# Shaping a nanobody against ribosomal protein uL23

The target is bacterial large ribosomal subunit protein uL23: MDPYTIVKYPLITEKSTLLGADNQYVFEVDTKANKVEIAKAVSTIFKVDVDKVRTLNVKPEQRPFGSRARKRKARKKAIVTLKAGHKIDLAI

The starting nanobody is: QVQLQESGGGLVQPGGSLRLSCAASGTTAGFYLMGWYRQAPGKERELVASIFRSGYTKYAESVEGRFTISRDNVKNTLYLQMNSLKPEDTAMYYCRDNITKSWGQGTQVTVSS

The target site spans helical residues Y4, I45 and F46, strand residues including K8, Y9 and P10, and loop residues including V7 and the tail from D89 to I92. Initially, the binder's CDR1 lies against the helices, CDR2 meets the strand, and the framework and CDR3 reach the tail. Numbering is sequential along each chain and follows no antibody scheme.

All structures here are computer models, and every effect on binding is predicted from them rather than measured. Each round makes substitutions in the incumbent, the best binder so far.

## Round 1: L33->I

Problem: Binder L33, in CDR1, grazes target I92. What does its isomer isoleucine do?

Solution: The predicted effect is negative, and the starting design stays. I33 only brushes target F46 and L90. Branching nearer the backbone may fit less well, though such faint contacts explain little.

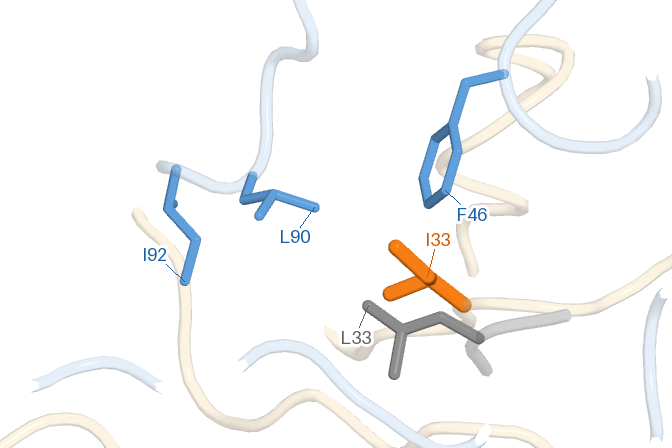
L33->I with target F46, L90 and I92, showing the old side chain in gray, the new in orange and target residues in blue. Dashes in these pictures mark polar contacts in a single prediction; only those that persist from model to model count as bonds in the text.

## Round 2: S50->N/R53->G

Problem: In CDR2, S50 lightly touches target I92, while R53 forms a salt bridge with target D2 and rests on Y4. How do asparagine and glycine fare?

Solution: The predicted effect is strongly negative, and no reliable pose emerges. Glycine cannot keep the salt bridge and may loosen the loop, but asparagine could also contribute.

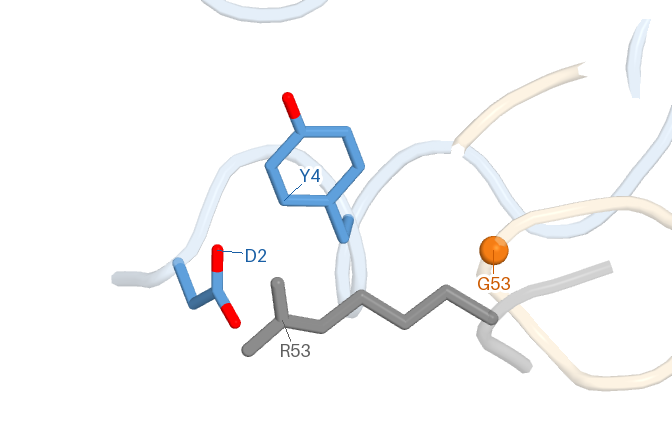
R53->G with target D2 and Y4.

## Round 3: L33->P/Y56->G

Problem: Binder L33 skims target I92, and Y56 in CDR2 leans on target Y9. What follows from proline and glycine?

Solution: The pair has a strongly negative predicted effect and leaves the binder's placement uncertain. Proline may distort the backbone, while glycine removes an aromatic contact; their shares cannot be separated.

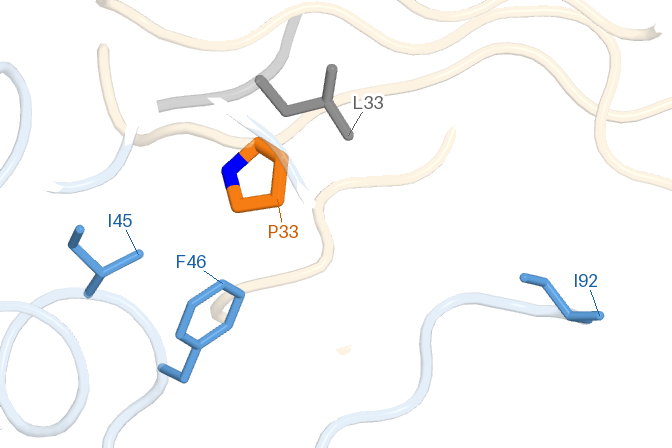
L33->P with target I45, F46 and I92.

## Round 4: G30->K/Y32->F

Problem: In CDR1, G30 grazes target Y4. Binder Y32 sits among target Y4, V7, I45 and F46 and hydrogen-bonds to the V7 backbone. What do lysine and phenylalanine change?

Solution: The predicted effect is positive, making this the incumbent. K30 rests on target Y4, and F32 keeps all four neighbors without the hydrogen bond. The pose shifts: binder L33 meets target L90 and A91, and binder S50 hydrogen-bonds to the A91 backbone. Binder R53 leaves target Y4, and binder K101 loses its salt bridge to target D89. Better seating against the tail may outweigh these losses, but neither substitution can be credited alone.

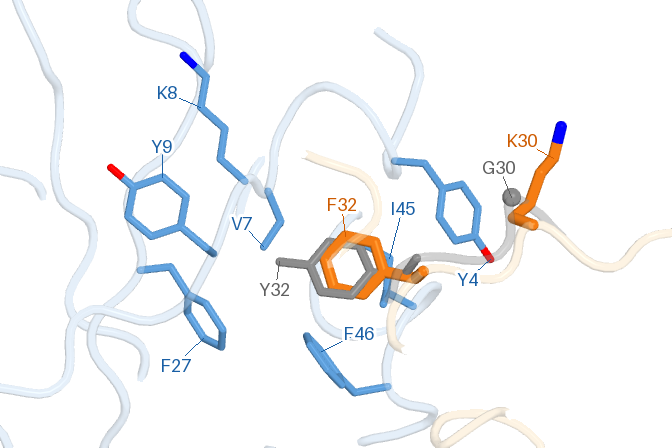
G30->K/Y32->F with target Y4, V7, K8, Y9, F27, I45 and F46.

## Round 5: F52->W

Problem: F52, in CDR2, lies against target Y9 and P10. What happens with the larger tryptophan?

Solution: Its predicted effect is positive, and W52 joins the incumbent. It keeps both contacts and adds target F27, F46 and L90. The broader ring probably covers hydrophobic surface that phenylalanine cannot reach.

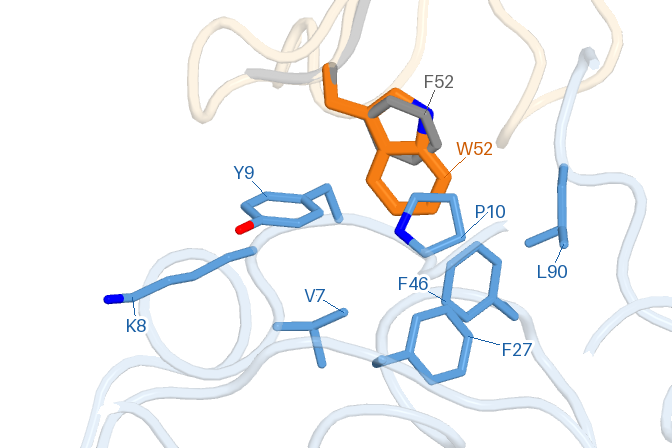
F52->W with target V7, K8, Y9, P10, F27, F46 and L90.

## Round 6: R53->M/Y56->V

Problem: In this incumbent, R53 again contacts target Y4, and Y56 covers target Y9 and P10. How do methionine and valine compare?

Solution: Together they have a negative predicted effect. M53 retains target Y4, but V56 reaches only target Y9, and binder W52 loses target F27. Thinner coverage of the strands is a plausible cause.

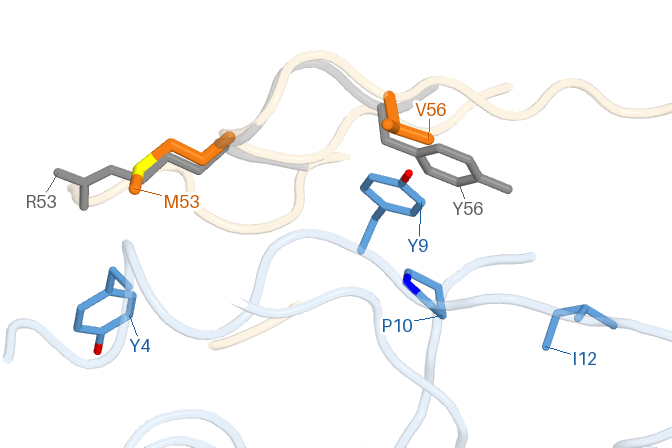
R53->M/Y56->V with target Y4, Y9, P10 and I12.

## Round 7: F32->K/L33->M

Problem: Binder F32 now touches target Y4, V7 and I45, while L33 meets target L90 and A91. What comes of lysine and methionine?

Solution: The predicted effect is sharply negative, with no dependable model of the complex. Placing a charge among hydrophobic residues is probably costly, although methionine's role is unresolved.

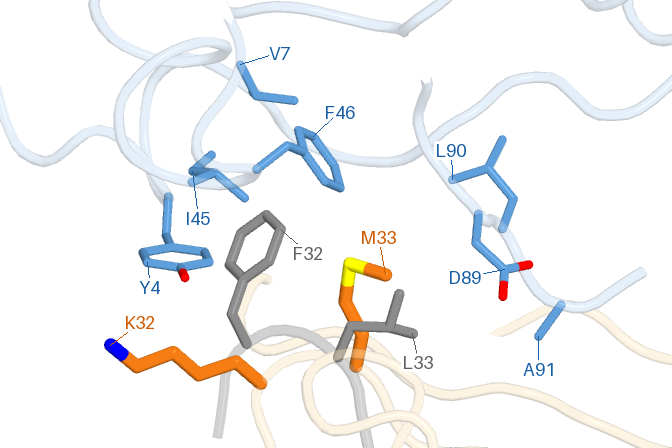
F32->K/L33->M with target Y4, V7, I45, F46, D89, L90 and A91.

## Round 8: F32->L

Problem: Binder F32 presents a ring to target Y4, V7 and I45. How does leucine, hydrophobic but branched, perform?

Solution: A large negative effect is predicted. L32 loses target V7, and binder W52 and S54 lose packing against target F27 and K8, respectively. Binder R53 gains a hydrogen bond to the target Y4 backbone. Shape appears to matter here as well as hydrophobicity.

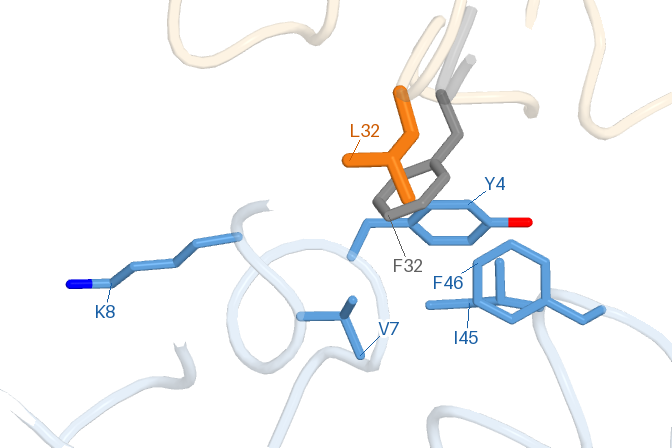
F32->L with target Y4, V7, K8, I45 and F46.

## Round 9: W52->I/S54->L

Problem: Binder W52 spans target Y9, P10, F27, F46 and L90. Its CDR2 neighbor S54 touches target K8 and hydrogen-bonds to its backbone. What do isoleucine and leucine bring?

Solution: Their predicted effect is strongly negative, and the pose is unresolved. Isoleucine lacks tryptophan's reach and leucine lacks serine's hydroxyl, so either could be responsible.

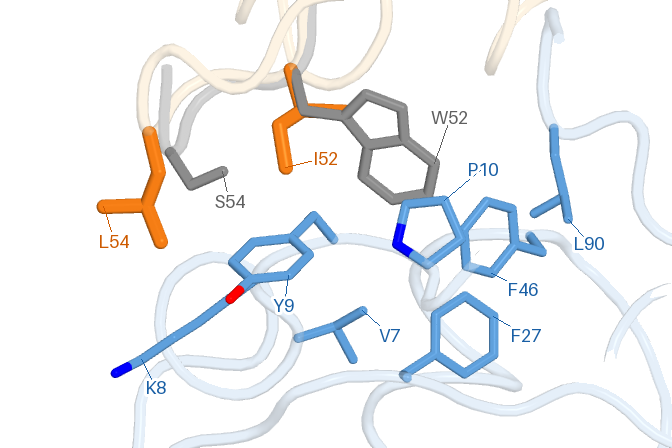
W52->I/S54->L, overlaid on the incumbent's pose, with target V7, K8, Y9, P10, F27, F46 and L90.

## Round 10: L33->K

Problem: Binder L33 nestles against target L90 and A91. How does the tail receive lysine?

Solution: The predicted effect is heavily negative. K33 hydrogen-bonds to the backbone of target L90 and I92, but framework L47 loses target A91 and I92, and binder S50 loses its hydrogen bond. The new bonds apparently cannot repay the disturbed fit.

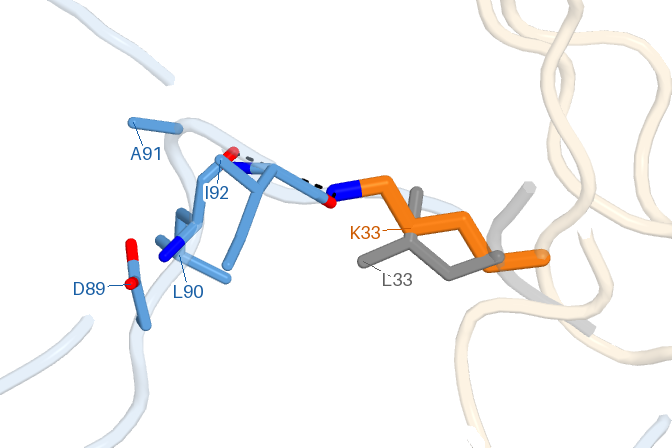
L33->K with target D89, L90, A91 and I92.

## Round 11: S54->W/K58->V

Problem: In CDR2, S54 hydrogen-bonds to the target K8 backbone, and K58 lies along target I92. What results from tryptophan and valine?

Solution: The predicted effect is negative. W54 touches target T5 and K8, V58 keeps target I92, and binder Y56 gains target I12. The lost hydrogen bond may matter more than the added contacts, though valine could also carry a cost.

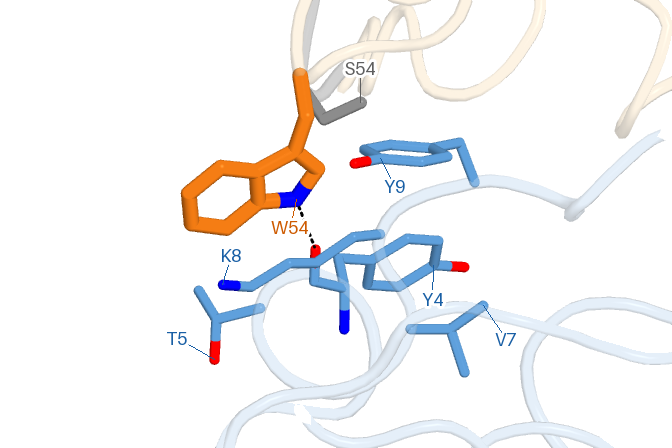
S54->W with target Y4, T5, V7, K8 and Y9.

## Round 12: F32->M

Problem: What happens when flexible methionine replaces binder F32 against target Y4, V7 and I45?

Solution: A negative effect is predicted. M32 keeps those neighbors, but binder S50 and Y56 lose packing against target A91 and P10, respectively. Methionine may mimic the ring better than leucine does, yet still imperfectly.

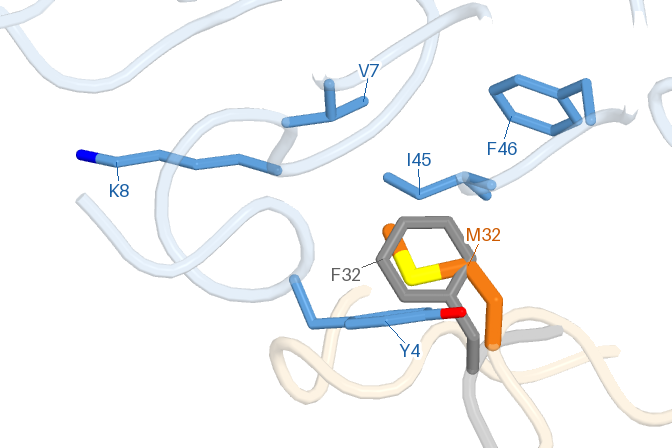
F32->M with target Y4, V7, K8, I45 and F46.

## Round 13: F32->S

Problem: Binder F32 occupies the space beside target Y4, V7 and I45. How does serine fare there?

Solution: Its predicted effect is strongly negative, and the binder cannot be placed reliably. A small polar side chain probably leaves this hydrophobic patch unfilled.

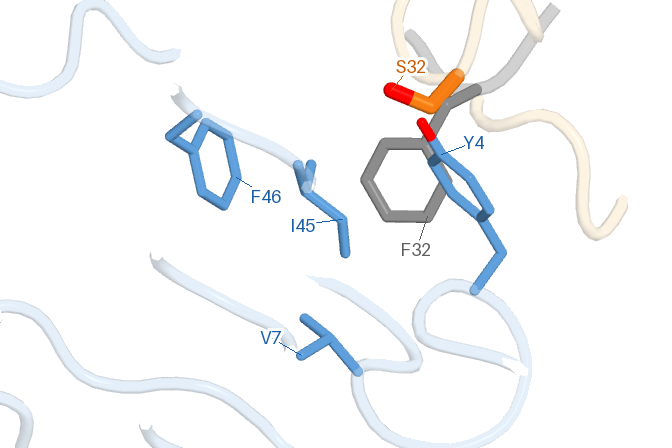
F32->S with target Y4, V7, I45 and F46.

## Round 14: F32->R/Y56->F

Problem: Binder F32 contacts target Y4, V7 and I45, and Y56 contacts target Y9 and P10. What do arginine and phenylalanine do?

Solution: The predicted effect is steeply negative, with no trustworthy pose. Arginine is the likelier cause, given how sensitive position 32 appears.

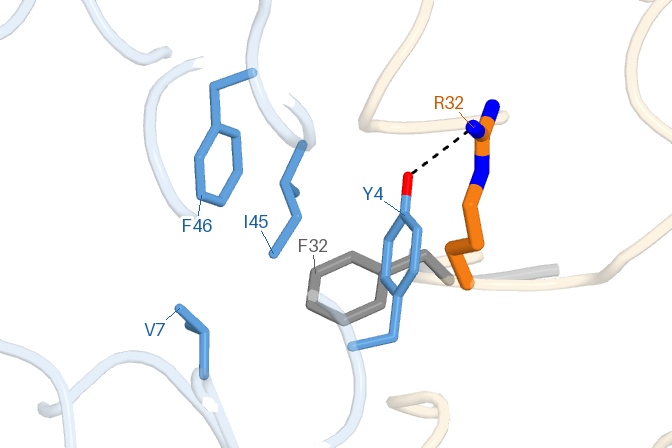
F32->R with target Y4, V7, I45 and F46.

## Round 15: Y56->F

Problem: Binder Y56 rests on target Y9 and P10. What if only its hydroxyl is removed?

Solution: The predicted effect is about neutral, so the incumbent keeps tyrosine. F56 holds both contacts and adds target I12. The hydroxyl seems dispensable, which further implicates arginine in round 14.

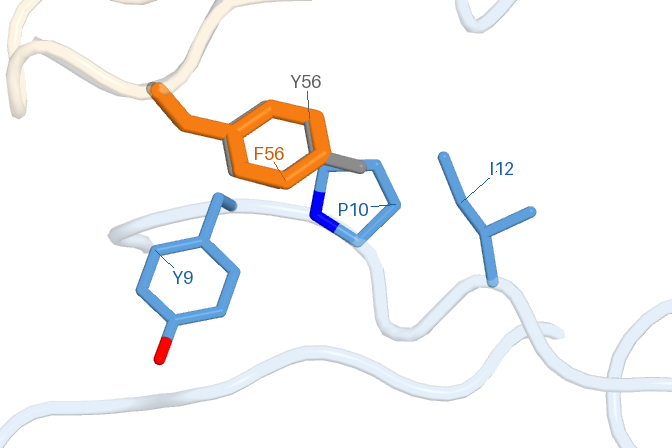
Y56->F with target Y9, P10 and I12.

## Round 16: R53->L/K58->R

Problem: Binder R53 leans on target Y4, and K58 on target I92. How do leucine and arginine compare?

Solution: The predicted effect is positive, and both enter the incumbent. L53 only grazes target Y4, while R58 touches target I12 as well as I92. Arginine's longer reach may help, but neither substitution is tested alone.

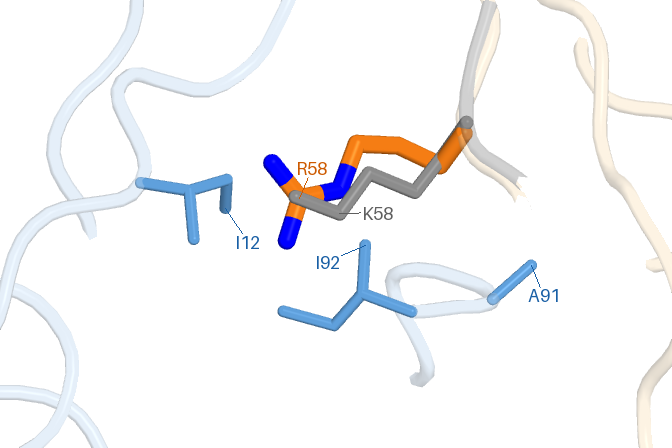
K58->R with target I12, A91 and I92.

## Round 17: F32->M/W52->Q

Problem: Binder F32 now meets target Y4, V7, I45 and F46, while W52 covers target Y9, P10, F27, F46 and L90. What follows from methionine and glutamine?

Solution: A strongly negative effect is predicted, and the pose becomes uncertain. Methionine alone is unfavorable in round 12, and polar glutamine probably compounds that by giving up tryptophan's broad hydrophobic contact.

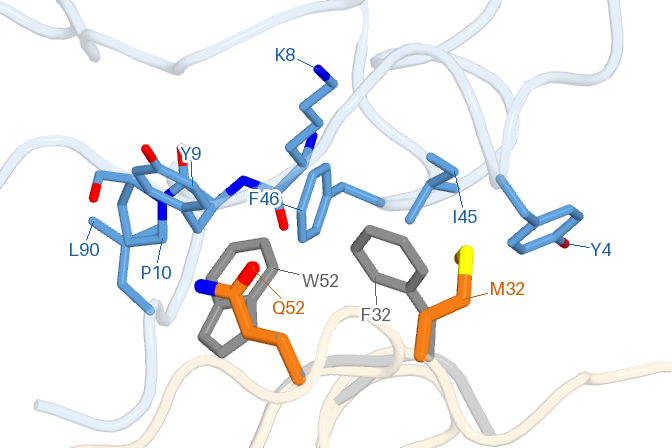
F32->M/W52->Q, overlaid on the incumbent's pose, with target Y4, K8, Y9, P10, I45, F46 and L90.

## Round 18: Y56->F

Problem: Binder Y56 still touches target Y9 and P10. How does phenylalanine behave alongside binder L53 and R58?

Solution: The predicted effect is again roughly neutral, and the incumbent stands. F56 adds target I12 to those contacts without evident benefit.

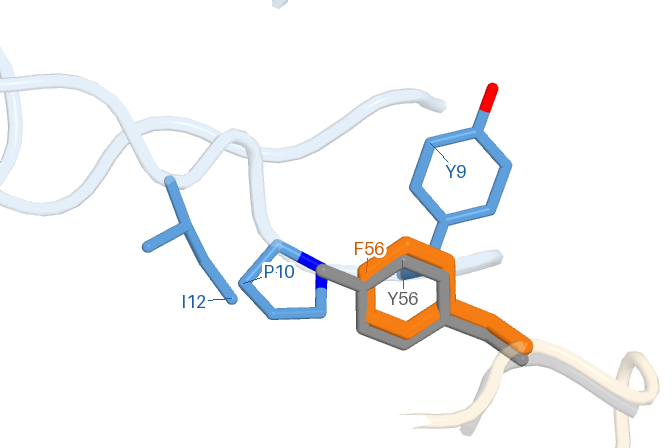
Y56->F with target Y9, P10 and I12.

## What the target wants

The best design carries G30->K/Y32->F/F52->W/R53->L/K58->R, with a strongly positive predicted effect relative to the start and a confidently modelled interface.

Its sequence is: QVQLQESGGGLVQPGGSLRLSCAASGTTAKFFLMGWYRQAPGKERELVASIWLSGYTRYAESVEGRFTISRDNVKNTLYLQMNSLKPEDTAMYYCRDNITKSWGQGTQVTVSS

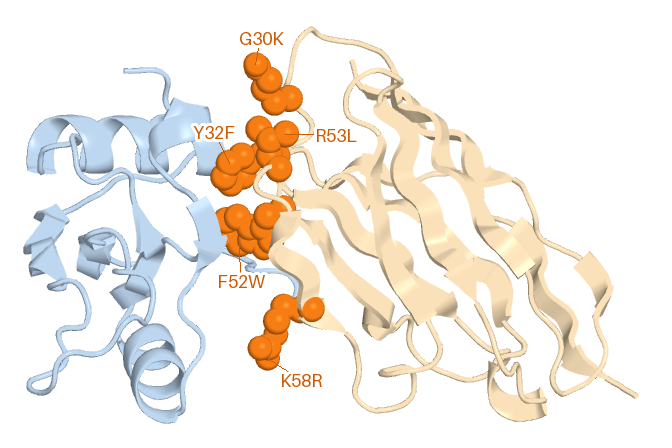
The final complex, with the target in pale blue, the binder in pale orange and side chains that differ from the start as orange spheres.

The predictions favor two aromatic anchors on the binder: phenylalanine at 32 against target Y4, V7, I45 and F46, and tryptophan at 52 across target Y9, P10, F27, F46 and L90. At binder position 56, tyrosine and phenylalanine serve about equally.

Around these anchors, they favor leucine at 33 against target L90 and A91, and designs that keep serines at 50 and 54 to hydrogen-bond with the target backbone at A91 and K8. Binder L47 and R58 also hold the tail, while R96 and N98 in CDR3 make polar contacts with target D89. Binder K30, L53 and R58 are supported only as members of paired substitutions.

The predictions argue against non-aromatic residues at 32, isoleucine or lysine at 33 and, on paired evidence only, losing the ring at 52 or 56. An added contact or hydrogen bond seems worth little when it disturbs the surrounding fit.